Researcher: Which surface of the target does the binder cover?

Modeller: The target is a polyketide cyclase from Cellulomonadaceae, and the binder, a 64-residue miniprotein, lays three helices across a face of beta strands and adjoining loops. Every structure and every effect on binding here comes from computation, not experiment.

Researcher: The target sequence is MATTTRAARTAVDITFTLDAAPERVFPLLCPVVEYDWIPDWRCTMVHSTSGVAELGCVFLREGETWITTRYEPPTRIDYAIFVPGGSVGMLEFTLTPVGAGTRVDLASTTTATRPGAPAHGTEQERRALWDLRRRQLEHYLRTGTMLPA

The starting binder is MTRKEFIEKAQSDIVNEIIENYKNDIEMLEEIYEDWKEEAKGKPIFQIFVNIFKKALEEVKKQH

In silico complex, binder last:
């Protein structure tokens, strides 16, 4: 097997703005509100004292284990993600007020658990995914409905 | 299953997978571990990933 040093890791930083205050945006980045704006999002809250997102809550998504590692509404939510047969990584969100809207800064760092495979796709594929997510969020914030697939 | 048990199972499954997949590429595994150590200096919560790769690296080194 041919293995290159950087092929196993993907790290991207993405910034975009939304025309809604952080208090409206933040819940959309939390389980389980993603059901309302991401097609095919399915997760199971395994442990939450409050029954919703909170620091240290654990949920399962399609065999992935997600742990909320930072929870400071309405500005900060971070996840550690364990994907058996695929990767380990982190996903960090920072929401900053900008006028009546929100700047969303996200950082995604993942490492494949095997040599030679890109972790969760290329940088370009990760950016394309979050461009789709941005459009889905914009549509939902404007209309209260999911962007048609 | 408790929160602790879910986390421990996810970590153990990942560690075992890393050991199996990197048993013949210890240099890459060490580089990944060092990269996560550097990431964790500014973000202590990421020590979780440092520990996963450390455990895997230690086990692969024993088998060498």
């Amino acid at each position: 097997m041919a293995t290159t040093t950087r092929a196993a890791r993907t790290a991207v930083d993405i910034t975009f703005t939304l025309d809604a205050a952080p208090e409206r945006v933040f819940p959309l980045l939390c389980p389980v509100v993603e059901y309302d704006w991401i097609p095919d999002w399915r997760c199971t809250m395994v442990h939450s004292t409050s029954g919703v997102a909170e620091l240290g809550c654990v949920f399962l998504r399609e065999g992935e284990t997600w742990i909320t590692t930072r929870y400071e509404p309405p500005t900060r939510i971070d996840y550690a993600i364990f994907v058996p047969g695929g990767s380990v990584g982190m996903l960090e969100f920072t929401l900053t007020p900008v006028g009546a809207g929100t700047r969303v800064d996200l950082a995604s760092t993942t490492t494949a658990t095997r040599p030679g495979a890109p972790a969760h796709g290329t940088e370009q594929e990760r950016r394309a995914l979050w461009d789709l997510r941005r459009r889905q969020l914009e549509h939902y914030l404007r209309t209260g409905t999911m962007l048609p697939a | 299953m408790t929160r602790k048990e879910f986390i421990e199972k996810a970590q153990s499954d990942i560690v075992n997978e890393i050991i199996e997949n990197y048993k013949n590429d210890i240099e890459m595994l060490e580089e990944i571990y060092e990269d996560w150590k550097e990431e964790a200096k500014g973000k202590p919560i990421f020590q979780i990933f440092v520990n996963i790769f450390k455990k895997a690296l230690e086990e692969v080194k024993k088998q060498h």

Each mutant is compared with the parent, the best binder so far. Take isoleucine in place of Phe49, which in the third helix touches the target's Ala80, Phe82, Val88 and Gly89. Where does it stand?

Modeller: Far ahead in predicted binding, so it becomes the parent. Ile49 keeps the target's Val88 and Gly89 and picks up Met90, while binder Trp36 gains contacts nearby. A compact, branched side chain probably lets the helices settle better against the strands.

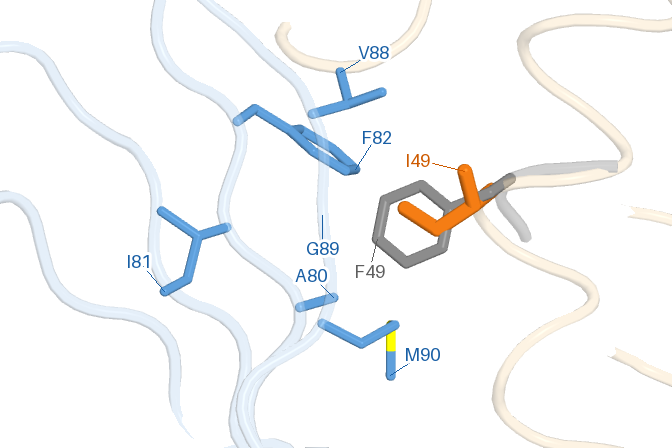
Isoleucine in place of Phe49 near target Val88, Gly89 and Met90, with the old side chain gray, the new one orange and target residues blue. Dashes in these pictures mark polar contacts in a single prediction; the text counts only contacts that most of the models share.

Researcher: Asn21, in the first helix, hydrogen-bonds to the backbone of target Thr113 and touches Arg114. What is the outcome of glutamine in its place?

Modeller: A large predicted reduction. Gln21 touches both residues but loses the hydrogen bond, and binder Tyr22 loses its bond to the backbone of target Ala112. The extra methylene seems to push the amide out of position.

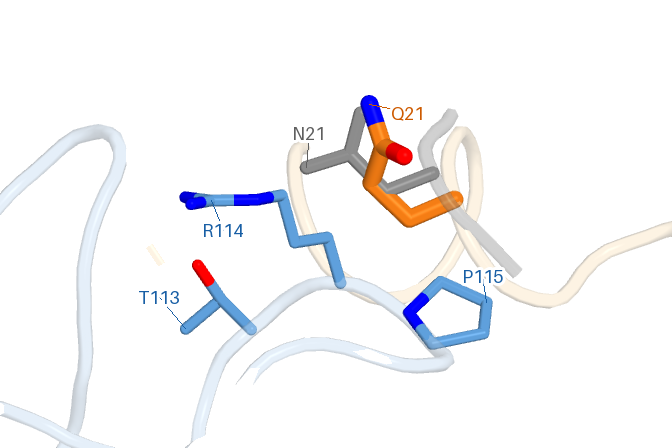
Glutamine in place of Asn21, beside target Thr113, Arg114 and Pro115.

Researcher: Thr2, just before the first helix, only grazes target His47. Is valine in its place bad news?

Modeller: Yes, predicted binding suffers. Val2 makes no lasting contact with the target, and the contacts don't explain the drop.

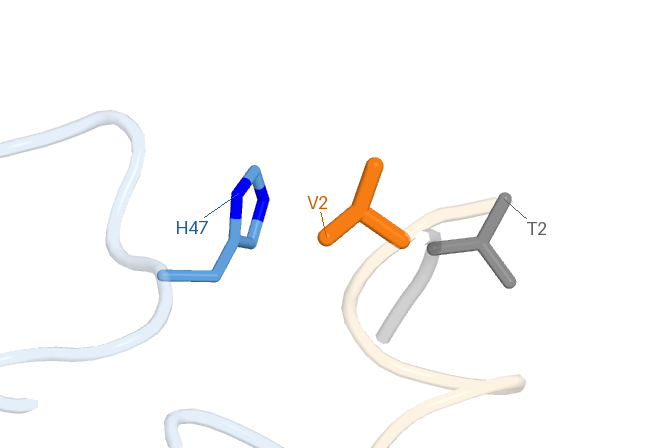
Valine in place of Thr2, near target His47.

Researcher: Ile49 rests on the target's Val88, Gly89 and Met90. How does tyrosine in its place affect the bound state?

Modeller: The modelled bound state is strongly destabilised. Tyr49 hydrogen-bonds to the backbone of target Gly89 but gives up Met90, and binder Glu17 comes away from target Thr113. As with phenylalanine, a ring seems too bulky here.

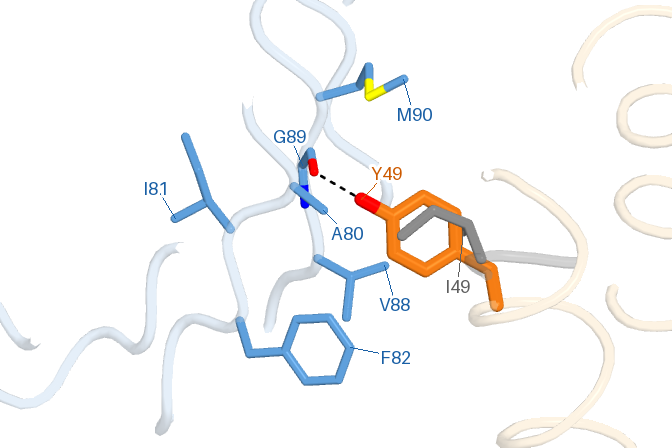
Tyrosine in place of Ile49, with target Phe82, Val88, Gly89 and Met90.

Researcher: Trp36, in the second helix, lies against the target's Arg9, Met90, Thr109, Thr110 and Thr111, hydrogen-bonding to the last. Good or bad: phenylalanine in its place?

Modeller: Very bad, by prediction. Phe36 keeps only the target's Arg9 and Thr111, without the hydrogen bond. The site probably needs the indole's breadth, its NH donor, or both.

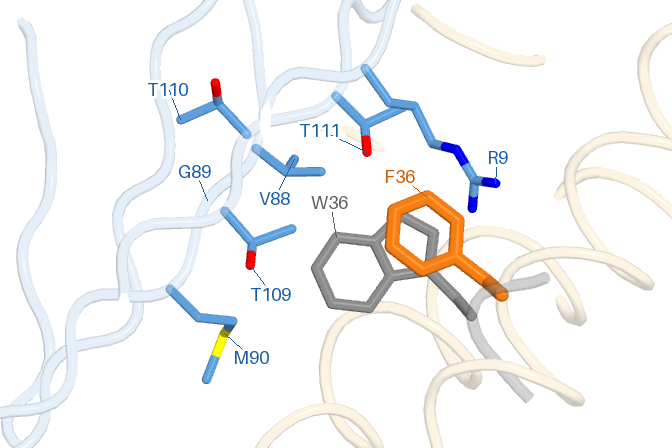
Phenylalanine in place of Trp36, with target Arg9, Met90 and Thr109 to Thr111.

Researcher: Ile7, in the first helix, sits on the target's Val58 and Ile67. Can I order lysine in its place without losing binding?

Modeller: No, binding is expected to drop. Lys7 keeps those contacts and adds a hydrogen bond to the backbone of target Gly56, but a flexible, charged chain is probably a poorer cover for this hydrophobic patch.

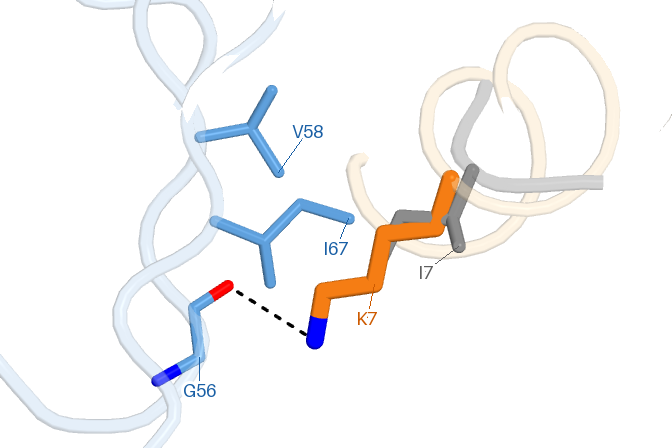
Lysine in place of Ile7, by target Gly56, Val58 and Ile67.

Researcher: Phe46, in the third helix, touches the target's Met90 and Glu92. Where does tyrosine in its place stand?

Modeller: Ahead in the predictions, and it is carried forward. The ring keeps its contacts, and the hydroxyl hydrogen-bonds to the target's Glu92 and Thr109. Those bonds may supply the gain in this parent.

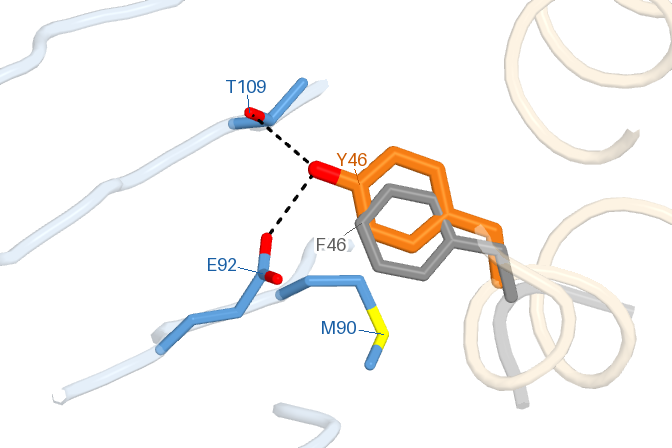
Tyrosine in place of Phe46, with target Met90, Glu92 and Thr109.

Researcher: And the outcome of serine in place of Tyr46, with those ring contacts and hydrogen bonds?

Modeller: A predicted reduction. Ser46 hardly reaches target Met90 and makes neither bond, and binder Glu39 ends up near the like charge of target Glu92. Serine is apparently too short to stand in for the ring.

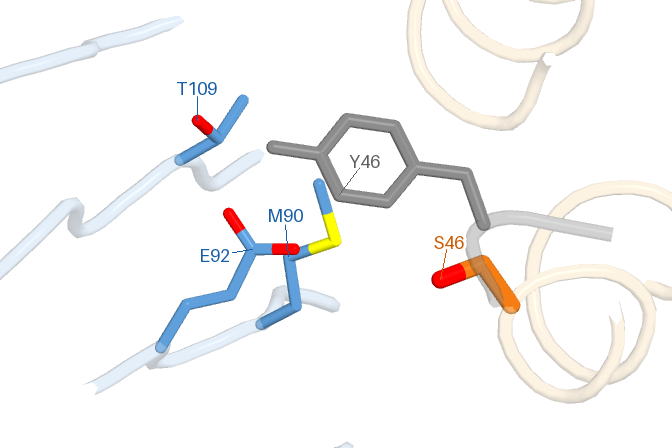
Serine in place of Tyr46, with target Met90, Glu92 and Thr109.

Researcher: Ile14, midway along the first helix, contacts the target's Val88 and Thr113. Is alanine in its place bad news?

Modeller: Yes, predicted binding suffers badly. Ala14 only brushes the target's Phe82 and Val88, so it probably leaves a gap in the hydrophobic packing.

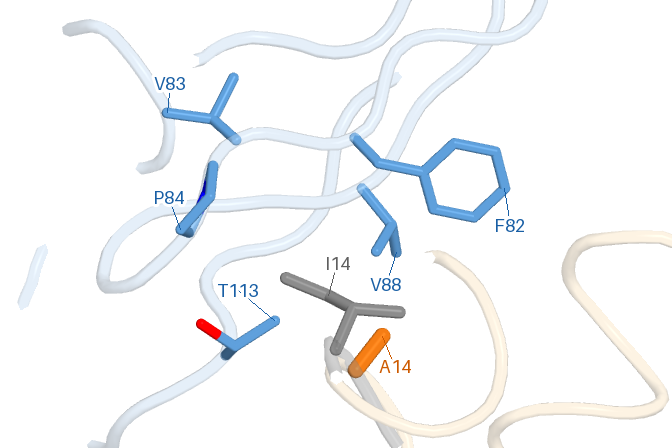
Alanine in place of Ile14, near target Phe82, Val88 and Thr113.

Researcher: Glu39, in the second helix, lies against target Arg9 and forms a salt bridge with it. What does aspartate in its place do to the bound state?

Modeller: The modelled bound state is about as stable, and the parent stays. Asp39 keeps the salt bridge, although binder Asp35 and Trp36 lose touch with that arginine. Either acid seems able to reach its long, flexible partner.

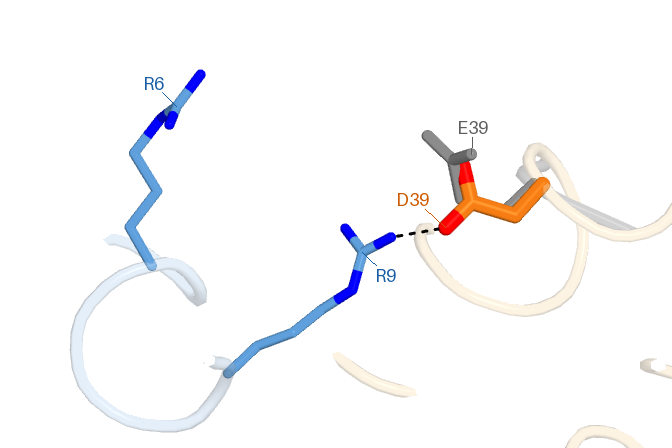
Aspartate in place of Glu39, near target Arg6 and Arg9.

Researcher: Ile45, early in the third helix, touches the target's Asp78, Met90 and Glu92. Good or bad: serine in its place?

Modeller: Good for predicted binding, and it becomes the parent. Ser45 hydrogen-bonds to target Asp78, and its backbone bonds to target Thr69. A small donor probably suits that carboxylate better than a hydrocarbon does.

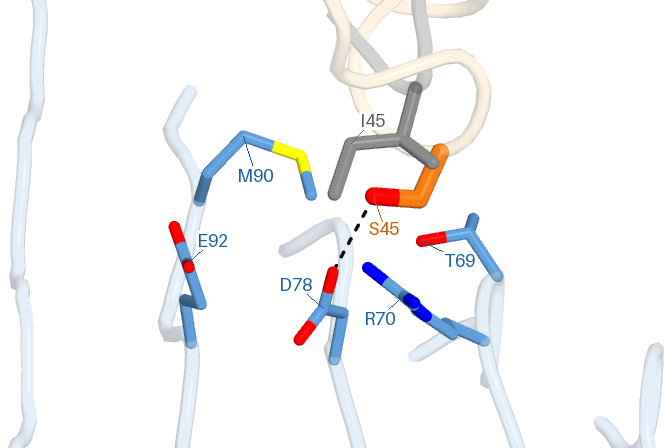
Serine in place of Ile45, with target Thr69, Asp78, Met90 and Glu92.

Researcher: Tyr46 now touches target Met90 and hydrogen-bonds to Glu92. Can I order phenylalanine in its place without losing binding?

Modeller: Yes, predicted binding holds steady, though the parent keeps tyrosine. Phe46 touches both target residues without the bond. With Ser45 next door, the ring seems to matter more than the hydroxyl, so the earlier gain may depend on context.

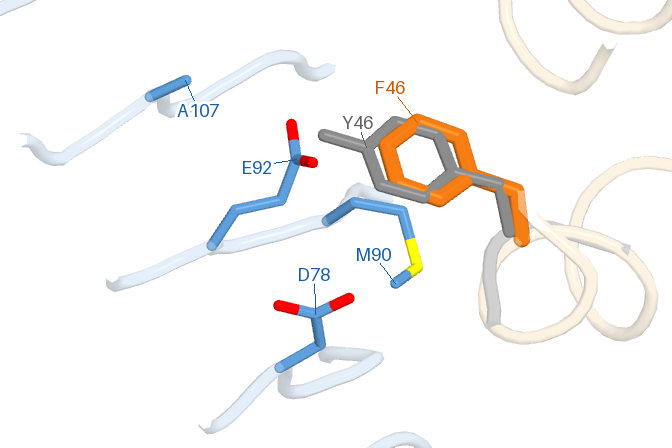
Phenylalanine in place of Tyr46, with target Asp78, Met90 and Glu92.

Researcher: Ile14 still contacts the target's Val88 and Thr113. Where does valine in its place stand?

Modeller: Level with the parent in the predictions, so isoleucine stays. Val14 rests on the target's Phe82 and Val88. Unlike alanine, it apparently has enough branched bulk to fill the space.

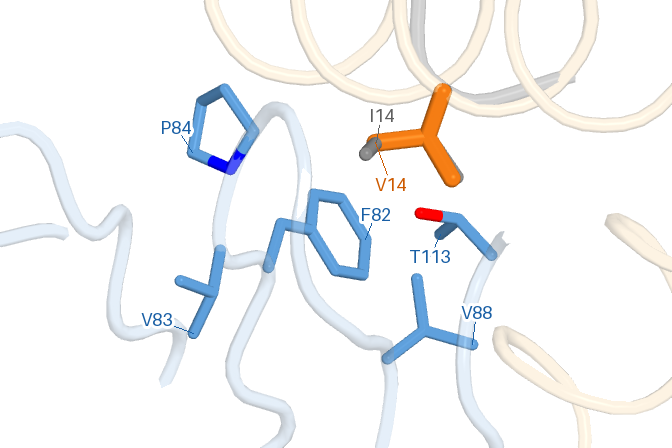
Valine in place of Ile14, near target Phe82, Val88 and Thr113.

Researcher: Ile18, a helical turn further on, leans on target Thr113. What is the outcome of aspartate in its place?

Modeller: A large predicted reduction. The mutant has no reliable modelled pose, so its contacts are unknown. Burying a charge where a hydrophobic side chain sat is a plausible cause.

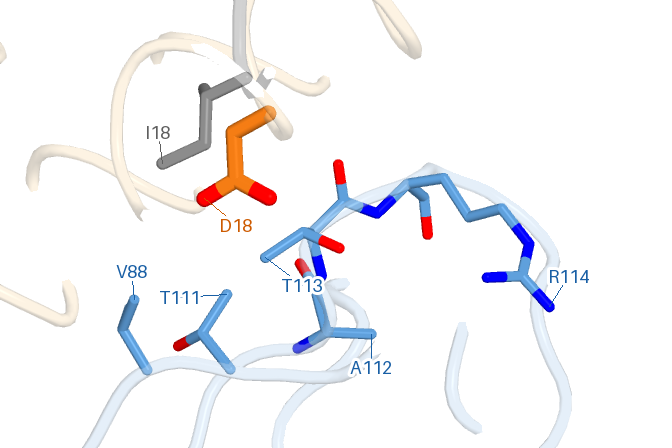
Aspartate in place of Ile18, laid onto the parent's pose near target Thr111 to Arg114.

Researcher: Back to Ile7, on the target's Val58 and Ile67. Is tyrosine in its place bad news?

Modeller: Yes, computed binding suffers. Tyr7 keeps only target Ile67, and binder Arg3 loses its hydrogen bond to the backbone of target Leu55. Taken with lysine, this suggests the patch prefers a compact aliphatic side chain.

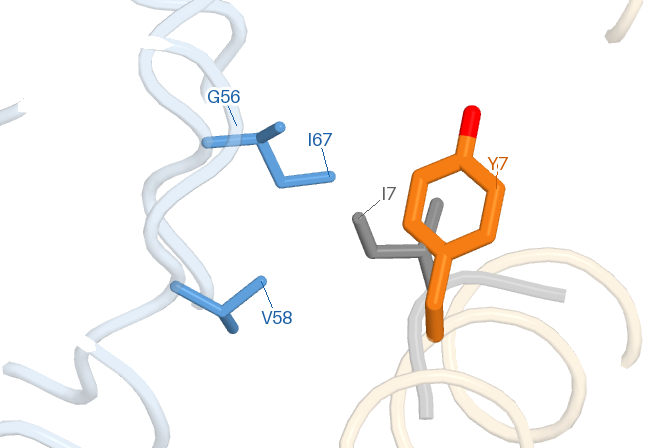
Tyrosine in place of Ile7, by target Gly56, Val58 and Ile67.

Researcher: Glu17, in the first helix, touches target Pro84 and hydrogen-bonds to Thr113 and the Gly85 backbone. How does tyrosine in its place affect the bound state?

Modeller: It is strongly destabilised in the model. Tyr17 lies against the target's Pro84 and Gly85 but makes neither bond. The carboxylate probably ties the binder to both target loops in a way the ring cannot.

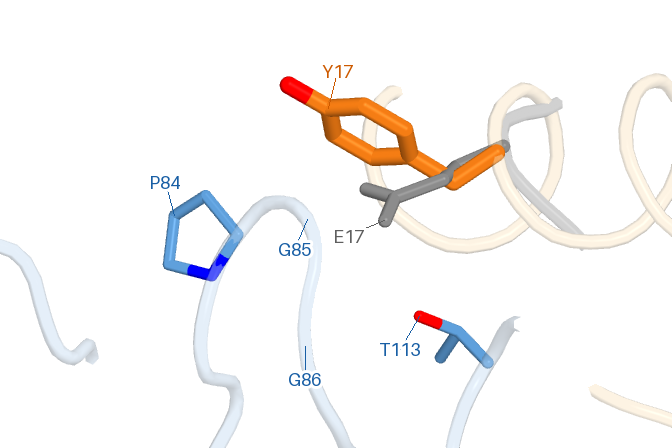
Tyrosine in place of Glu17, with target Pro84, Gly85 and Thr113.

Researcher: Ala10, in the same helix, touches target Phe82. Good or bad: threonine in its place?

Modeller: Neither, by prediction, and alanine stays. Thr10 adds a contact with target Thr65, while binder Gln11 loses target Phe82. There seems to be room for a little more bulk, but no reward.

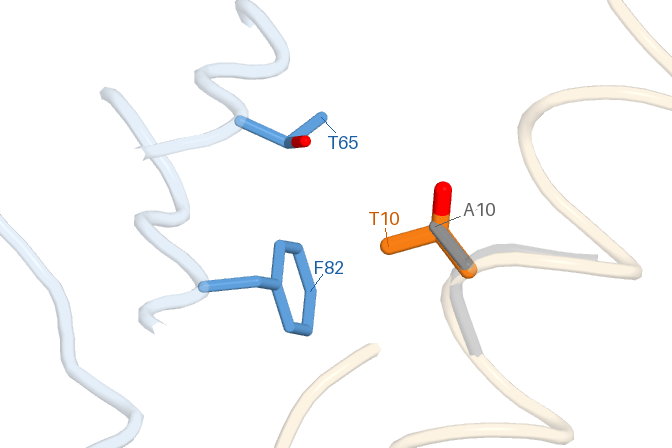
Threonine in place of Ala10, with target Thr65 and Phe82.

Researcher: Ser45 hydrogen-bonds to target Asp78 and, through its backbone, to Thr69. Can I order valine in its place without losing binding?

Modeller: No, predicted binding drops. Val45 touches target Thr69 but makes neither bond, and binder Lys43 loses its salt bridge to target Glu92. Either the missing hydroxyl or the added bulk could be responsible.

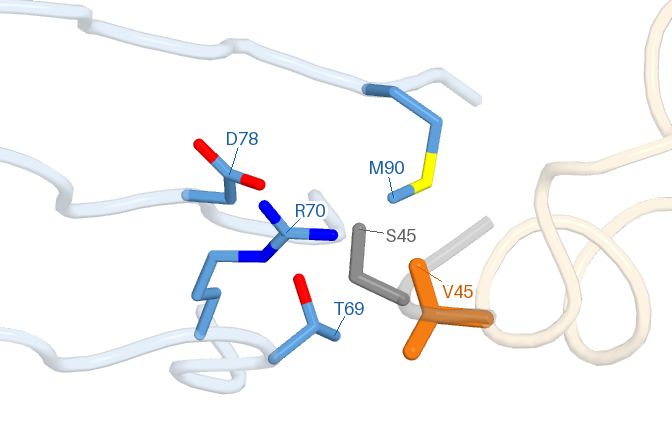
Valine in place of Ser45, with target Thr69 and Asp78.

Researcher: Where does alanine in place of Ser45 stand, given the same serine contacts?

Modeller: Behind the parent in predicted binding. Ala45 also touches target Thr69 without either bond. Small size alone doesn't suffice, which points to the hydroxyl as serine's advantage.

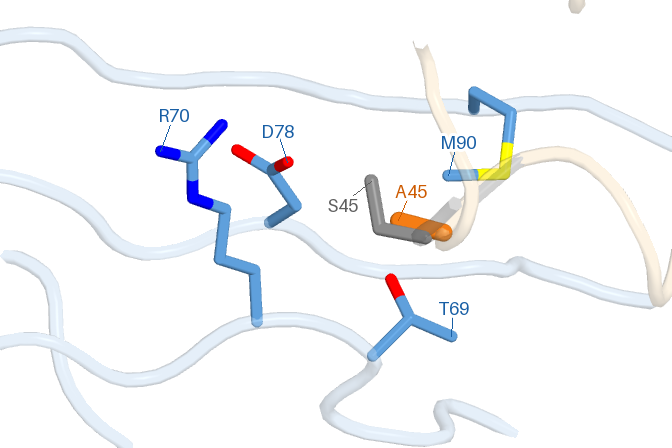
Alanine in place of Ser45, with target Thr69 and Asp78.

Researcher: Which design is best overall?

Modeller: The one carrying Ser45, Tyr46 and Ile49, all in the third helix. It has a confidently modelled interface and is predicted to bind far better than the start. Its sequence is MTRKEFIEKAQSDIVNEIIENYKNDIEMLEEIYEDWKEEAKGKPSYQIIVNIFKKALEEVKKQH

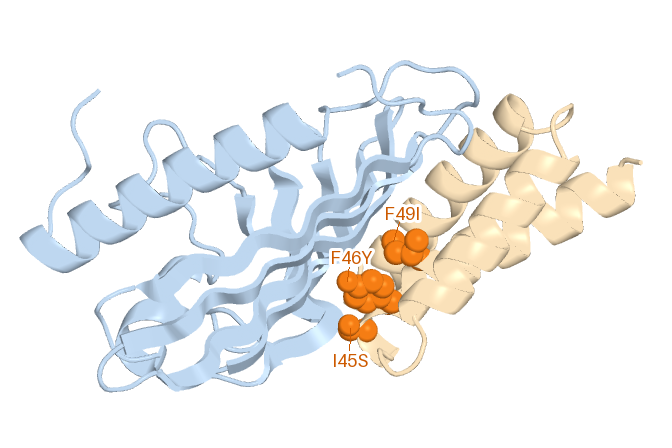
The final complex, with the target pale blue, the binder pale orange and the side chains that differ from the start as orange spheres.

Researcher: So what does this target want from a binder?

Modeller: The predictions favor well-fitted hydrophobic side chains on the strands: binder Ile49 over the target's Val88 to Met90, Ile7 over Val58 and Ile67, and isoleucine or valine at binder position 14 against Val88. They favor tryptophan at binder position 36 and an aromatic ring at 46, both touching target Met90, and Ile18 against target Thr113.

Around that packing, they favor precisely placed polar groups: binder Glu17 and Asn21 bonding to the target's loops, and Ser45 to target Asp78. Binder position 39 takes either acid opposite target Arg9, and position 10 takes alanine or threonine.

On the binder, they argue against rings at positions 7, 17 and 49, lysine at 7, aspartate at 18, glutamine at 21, shrinking 14 to alanine, 36 to phenylalanine or 46 to serine, and nonpolar replacements for Thr2 or Ser45. A new hydrogen bond is no guarantee of better predicted binding if the side chain that brings it fits poorly.